A binder for this site on a Spirochaetales VapC family toxin, from a type II toxin-antitoxin system, had to cover a largely helical surface where nonpolar side chains lay among lysines, threonines and acidic residues. The chemical problem was to bury the nonpolar surface without stranding its polar neighbours. All structures were predicted, and every binding outcome was computed from them rather than measured.

Target sequence: MHASLNKTKVYLDTSVISYLEQTDASEQMQITRDVWETFKSGKYDIYISDVVIQELAKCSDDKKKAALFSHLNEIDYKLVNVTKEMFAFAEQIIDFGILKKRSFDDCQHIAAAIISNCDFIVSWNFKHIVNVNTIKGIKILTTTEGYKDILIYSPEAFQTEKEDENEYNYY

Starting binder: MSIKEEFKKFKKKIQKFLLGILNNEDPDDPDEFDEKKDFLISIAKKFIKAIKSDDETSEEEAEELEKFFDRAIALLKELVKDNKK

The binder met the target through helices 1 and 3. Below, residues numbered up to 85 belong to the binder, and higher numbers to the target. Each mutant was built from and compared with the template, the best design up to that point.

## Mutant 1

K16R/N23H/R71Y replaced Lys16, which lay against the target's Phe96; Asn23, hydrogen-bonded to Lys136; and Arg71, which covered Thr144 to Gly146 and hydrogen-bonded to the Thr144 backbone. Predicted binding was much weaker. No reliable complex emerged, although tyrosine would probably struggle to reproduce arginine's flexible reach.

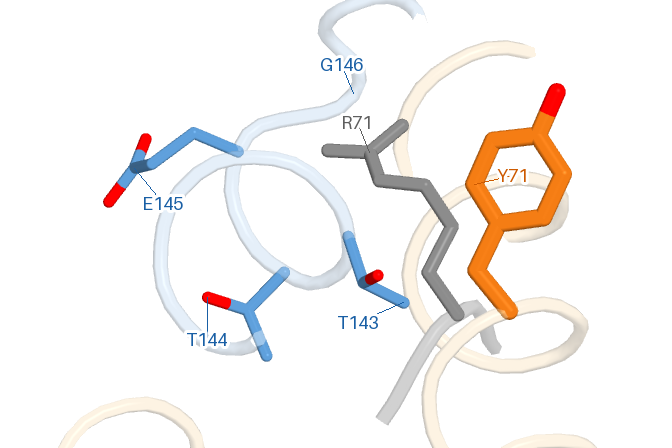
R71Y beside Thr144, Glu145 and Gly146, with the old side chain gray, the new one orange and target residues blue. These views use one predicted model apiece and draw its polar contacts as dashes; the text counts only contacts that most of the models share.

## Mutant 2

K11N/L19A/R71N/A72T altered Lys11, salt-bridged to Glu145; Leu19, which touched Phe96, Lys136 and Ile140; Arg71; and Ala72, which grazed Thr144. The result was a large predicted loss. The binder's placement was uncertain, perhaps because shorter side chains gave up both charge pairing and nonpolar cover.

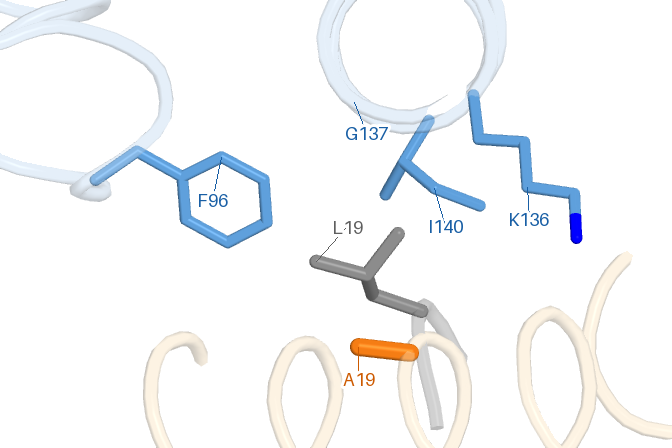
L19A near Phe96, Lys136 and Ile140, superimposed on the template's pose.

## Mutant 3

L18W/L19F/N23Y put aromatic rings in place of Leu18 and Leu19, both on Ile140, and Asn23, the partner of Lys136. This mutant was predicted to bind far worse. It had no dependable pose, and the combined bulk may have crowded helix 1.

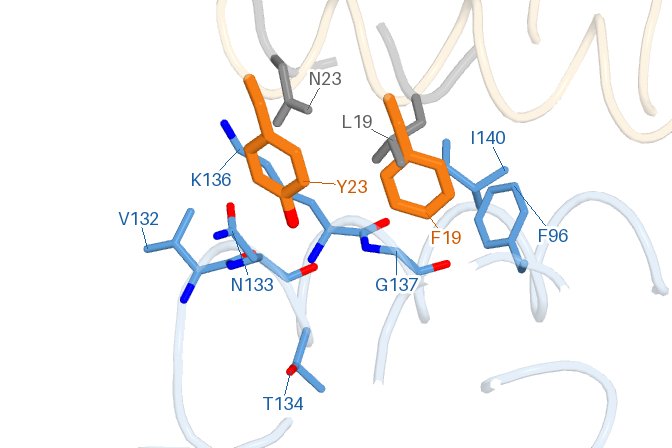
L19F/N23Y near Asn133, Lys136 and Ile140, overlaid on the template's pose.

## Mutant 4

K16E/L22I/A72V changed Lys16 on Phe96, Leu22 on Lys136 and Ile140, and Ala72 near Thr144. Predicted affinity fell sharply. Ile22 kept the leucine's partners, but Glu16 made no lasting contact and Val72 only brushed Thr143. The binder shifted, forming other contacts while losing Arg71's backbone hydrogen bond and some helix 1 packing on Lys136 and Ile140, which may explain the decline.

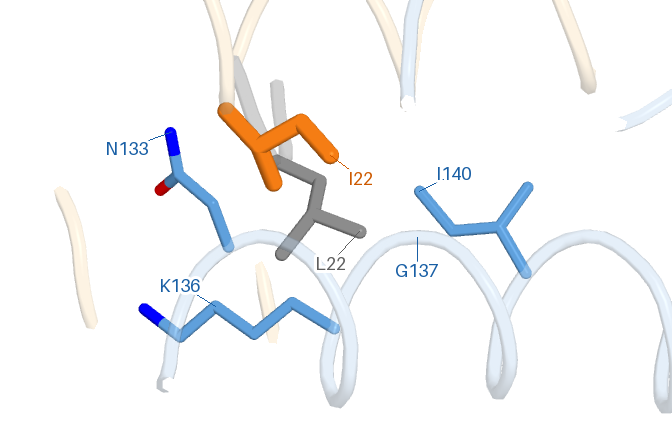
L22I beside Lys136 and Ile140, with the old binder laid onto the new pose.

## Mutant 5

Q15H/F68H/R71Y replaced Gln15, which touched Phe96 and Ile140 and hydrogen-bonded to Thr144 and Glu145, along with Phe68 and Arg71, both on Thr144. A large predicted loss followed. No convincing pose was found, possibly because so much of the surface facing Thr144 changed at once.

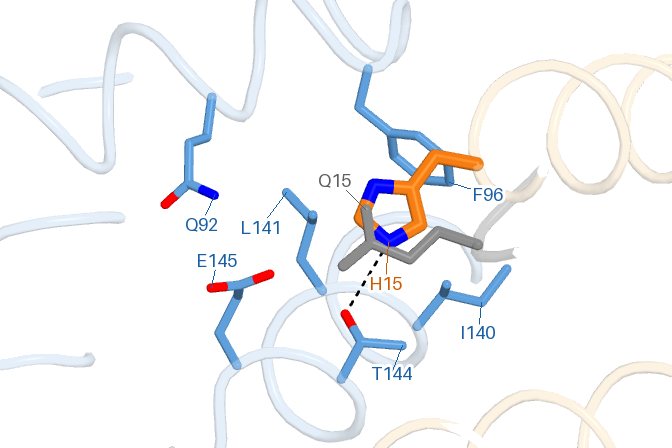
Q15H near Phe96, Ile140, Thr144 and Glu145.

## Mutant 6

L19Y/L22E/R71Q changed two leucines covering Lys136 and Ile140, together with Arg71 at Thr144. Predicted binding was far weaker, and the docking was unresolved. A carboxylate against Ile140 would be costly to bury, though its effect was not isolated.

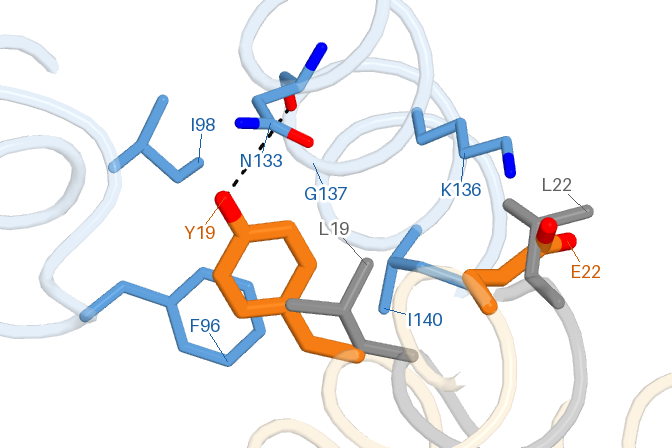
L19Y/L22E near Lys136, Gly137 and Ile140.

## Mutant 7

Q15S/L19M/N23Q altered Gln15 and Leu19, which shared Phe96 and Ile140, and Asn23 at Lys136. Predicted affinity dropped steeply. No trustworthy arrangement was obtained; serine was perhaps too short to span the surface that glutamine had covered.

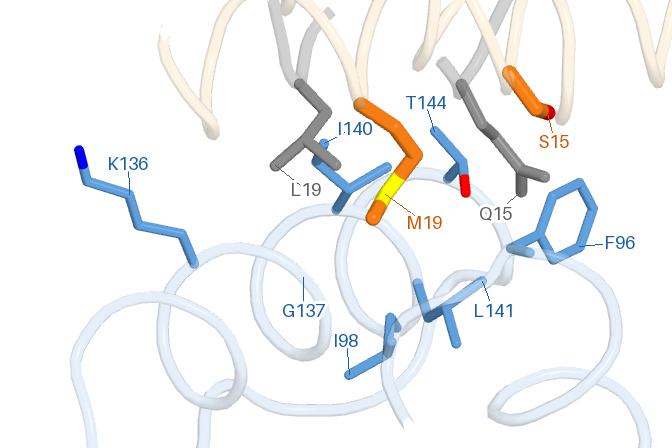
Q15S/L19M near Phe96, Ile140 and Thr144.

## Mutant 8

F7I/K8R/D70A/L75F changed Leu75, which rested on Ile140 and Thr143, and three residues without steady target contacts. The mutant was predicted to bind better and became the template. Arg8 formed a salt bridge with Asp95, Phe75 added Lys139 to the leucine's partners, and Phe68 reached Glu145. Ile7 and Ala70 stayed out of contact. The new ion pair and broader packing were both plausible contributors.

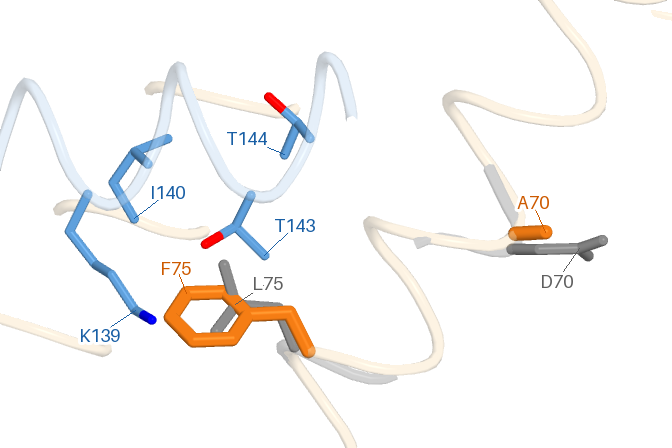
L75F/D70A, shown with Lys139, Ile140 and Thr143.

## Mutant 9

Q15F/L19F/I43Q replaced Gln15, the hydrogen-bond partner of Thr144 and Glu145; Leu19, on Phe96, Lys136 and Ile140; and the noncontacting Ile43. Predicted affinity rose, and all three mutations were carried forward. Phe15 packed against Phe96, Ile98, Gly137 and Ile140, while Phe19 covered Asn133, Lys136, Gly137 and Ile140. Gln43 made no contact, and the Leu22 backbone gained a hydrogen bond to Lys136.

Glycine's lack of a side chain probably left room for the rings, whose burial apparently outweighed losing Gln15's hydrogen bonds, Lys11's salt bridge and Lys16's hold on Phe96. L19F had also appeared in mutant 3, so its value seemed to depend on the accompanying mutations.

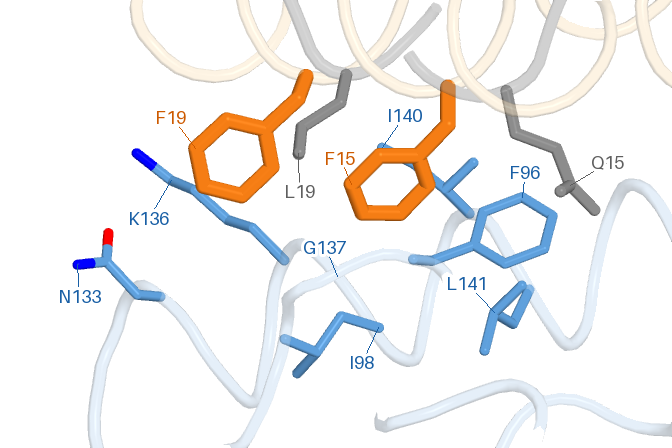
Q15F/L19F beside Phe96, Ile98, Gly137 and Ile140.

## Mutant 10

F15W/F19L/R71N/A72L changed both phenylalanines over Gly137 and Ile140, plus Arg71 and Ala72 by Thr144. Predicted binding was much weaker. The complex could not be modelled reliably, perhaps because both contacting helices were disturbed.

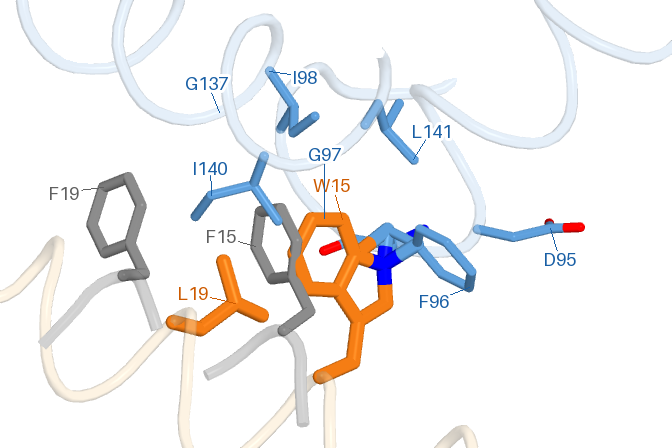
F15W/F19L near Phe96, Gly137 and Ile140.

## Mutant 11

F15M/F19M/F68R/A72N replaced the same two rings, Phe68 on Thr144 and Glu145, and the peripheral Ala72. The outcome was a predicted loss. Met15 kept the ring's partners, but Met19 lost Asn133 and Gly137, and Asn72 made only glancing contacts. Arg68 paired with Glu145, and Lys11 replaced Lys12 in pairing with Asp95. These salt bridges apparently did not offset the reduced packing and the lost backbone hydrogen bonds involving Leu22 and Arg71.

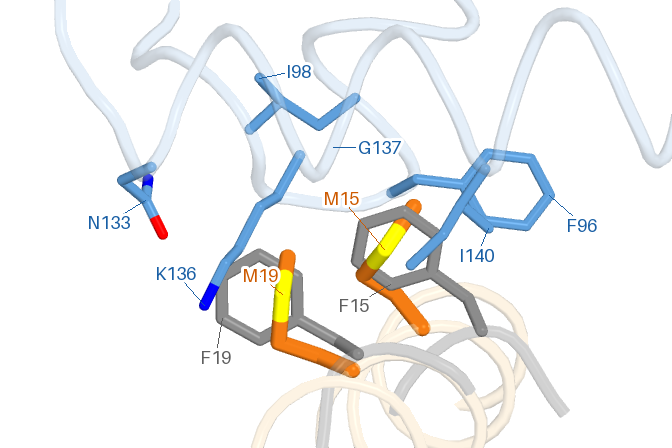
F15M/F19M near Phe96, Lys136, Gly137 and Ile140.

## Mutant 12

K4A/A50E/D82A changed one residue in each helix, none in steady contact with the target. Predicted binding was stronger, making this the new template. The new side chains also stayed clear of the target. Lys11 regained its salt bridge with Glu145, while Lys12 lost packing on Asp95 and Phe19 on Asn133. The contacts did not clearly explain the gain, which may have been indirect.

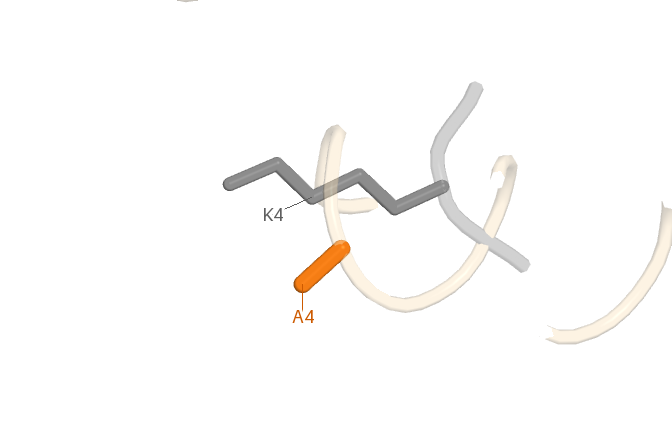
K4A, with no target residue near enough to be drawn.

## Mutant 13

K12D/F15M/A72T altered Lys12, which bonded to Asp95's side chain and backbone and touched Phe96; Phe15, whose contacts now included Leu141; and Ala72 by Thr144. The mutant was predicted to bind much worse. Asp12 scarcely reached Phe96, Met15 lost Ile98 and Gly137, and Thr72 rested on Thr144. The salt bridges from Arg8 and Lys11 also disappeared, suggesting that an acid near Asp95 had disrupted the charge network.

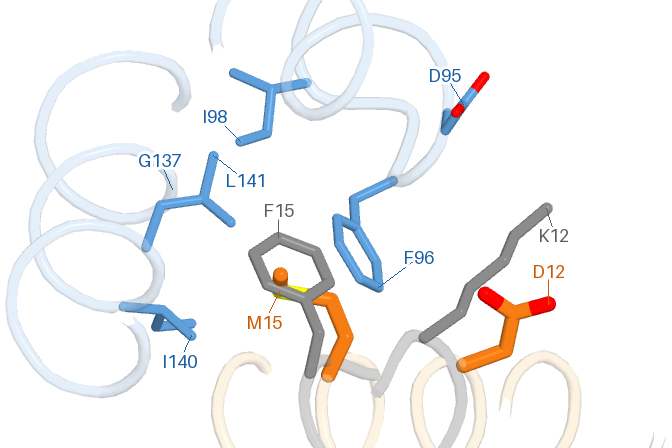
F15M/K12D near Asp95, Phe96 and Ile140.

## Mutant 14

R8H/F19N/R71T shortened Arg8, paired with Asp95; Phe19, on Lys136, Gly137 and Ile140; and Arg71, spanning Thr143 to Gly146. Predicted affinity fell a long way. His8 hydrogen-bonded to Asp95 and touched Phe96, Asn19 kept only Ile140, and Asn23 released Lys136. Thr71 retained the backbone hydrogen bond without the packing, so hydrogen bonds seemed a poor substitute for the lost ion pair and buried surface.

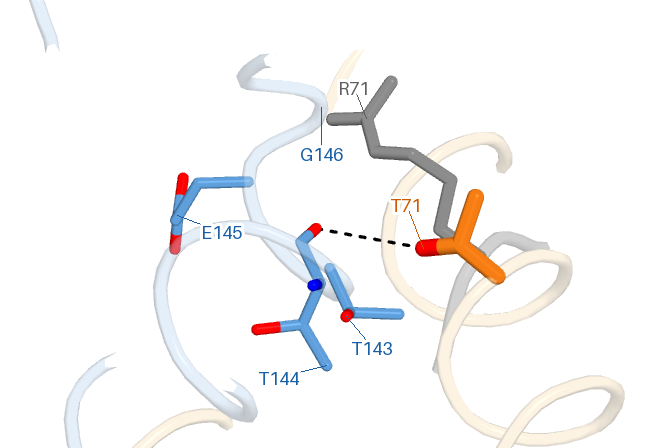
R71T beside Thr143, Thr144, Glu145 and Gly146.

## Mutant 15

R8K/K11E/F15W/F19A changed the partners of Asp95 and Glu145 and both rings over Gly137. This brought a large predicted loss, with no credible pose. Glu11 may have repelled Glu145, and Ala19 probably left nonpolar surface uncovered.

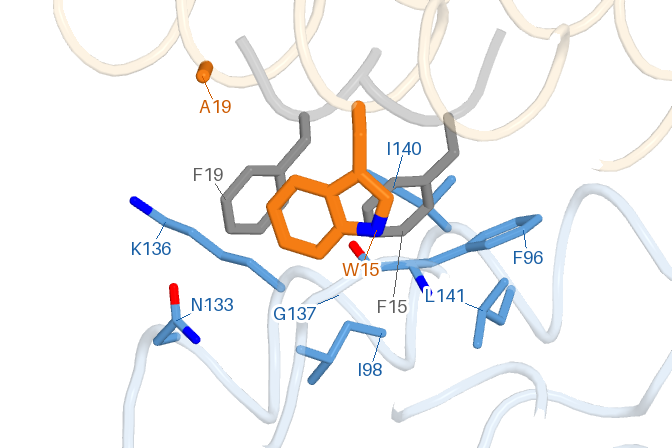
F15W/F19A near Phe96, Gly137 and Ile140, superimposed on the template's pose.

## Mutant 16

K11N/F15I/F68L/R71N replaced Lys11, Phe68 and Arg71, all touching Glu145, and Phe15 between Phe96 and Ile140. Predicted binding was far weaker. The binder's position was undetermined, plausibly because charge and aromatic surface were removed together.

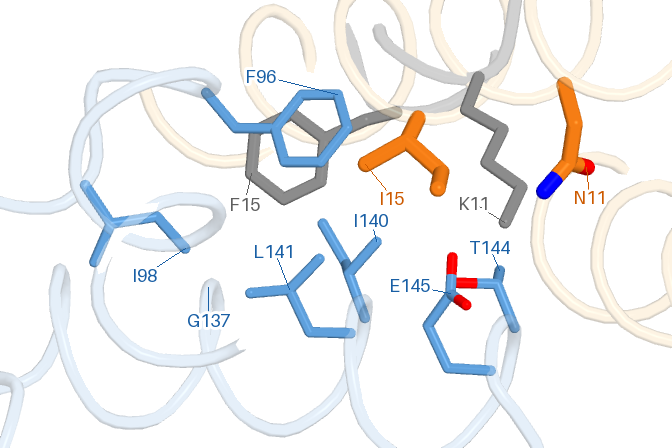
F15I/K11N near Phe96, Ile140 and Glu145.

## Mutant 17

R8G/L18F/N23D altered Arg8 at Asp95, Leu18 on Ile140 and Asn23 at Lys136. The mutant was predicted to bind worse. Gly8 lost contact, Phe18 still touched only Ile140, and Asp23 formed a salt bridge with Lys136. That pair apparently did not compensate for losing Arg8's salt bridge and Lys12's hydrogen bond to the Asp95 backbone.

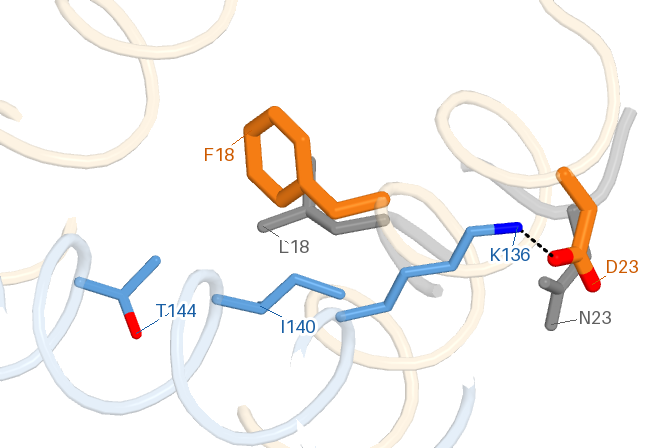
L18F/N23D near Lys136 and Ile140.

## Requirements of the site

Mutant 12 was the best design, with a confidently modelled interface and much stronger predicted binding than the starting binder. It carried K4A/F7I/K8R/Q15F/L19F/I43Q/A50E/D70A/L75F/D82A.

Final binder: MSIAEEIRKFKKKIFKFLFGILNNEDPDDPDEFDEKKDFLISQAKKFIKEIKSDDETSEEEAEELEKFFARAIAFLKELVKANKK

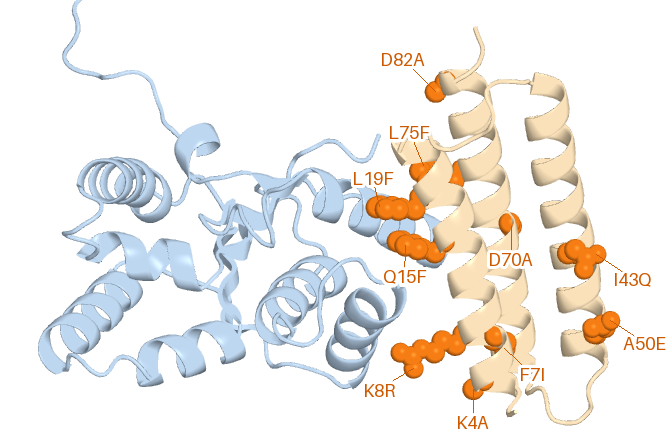
The final complex, with the target pale blue, the binder pale orange and side chains that differ from the start as orange spheres.

Because mutations always came in groups, preferences at single positions remained inferences. The predictions favored a nonpolar centre, with binder Phe15 and Phe19 over the target's Gly137 and Ile140, and Phe15 also reaching Phe96, Ile98 and Leu141. Leu18, Leu22 and Phe75 completed the cover of Ile140, and Phe68 lay on Thr144 and Glu145.

At the edges, the predictions favored long, positive side chains: Arg8 and Lys12 for Asp95, Lys11 for Glu145, and Arg71 along Thr143 to Gly146. Asn23 supplied a hydrogen bond to Lys136. They disfavored mutants with acids at positions 11 or 12, smaller or more flexible residues in place of the central phenylalanines, tryptophan at 15, or any tested replacement of Arg71.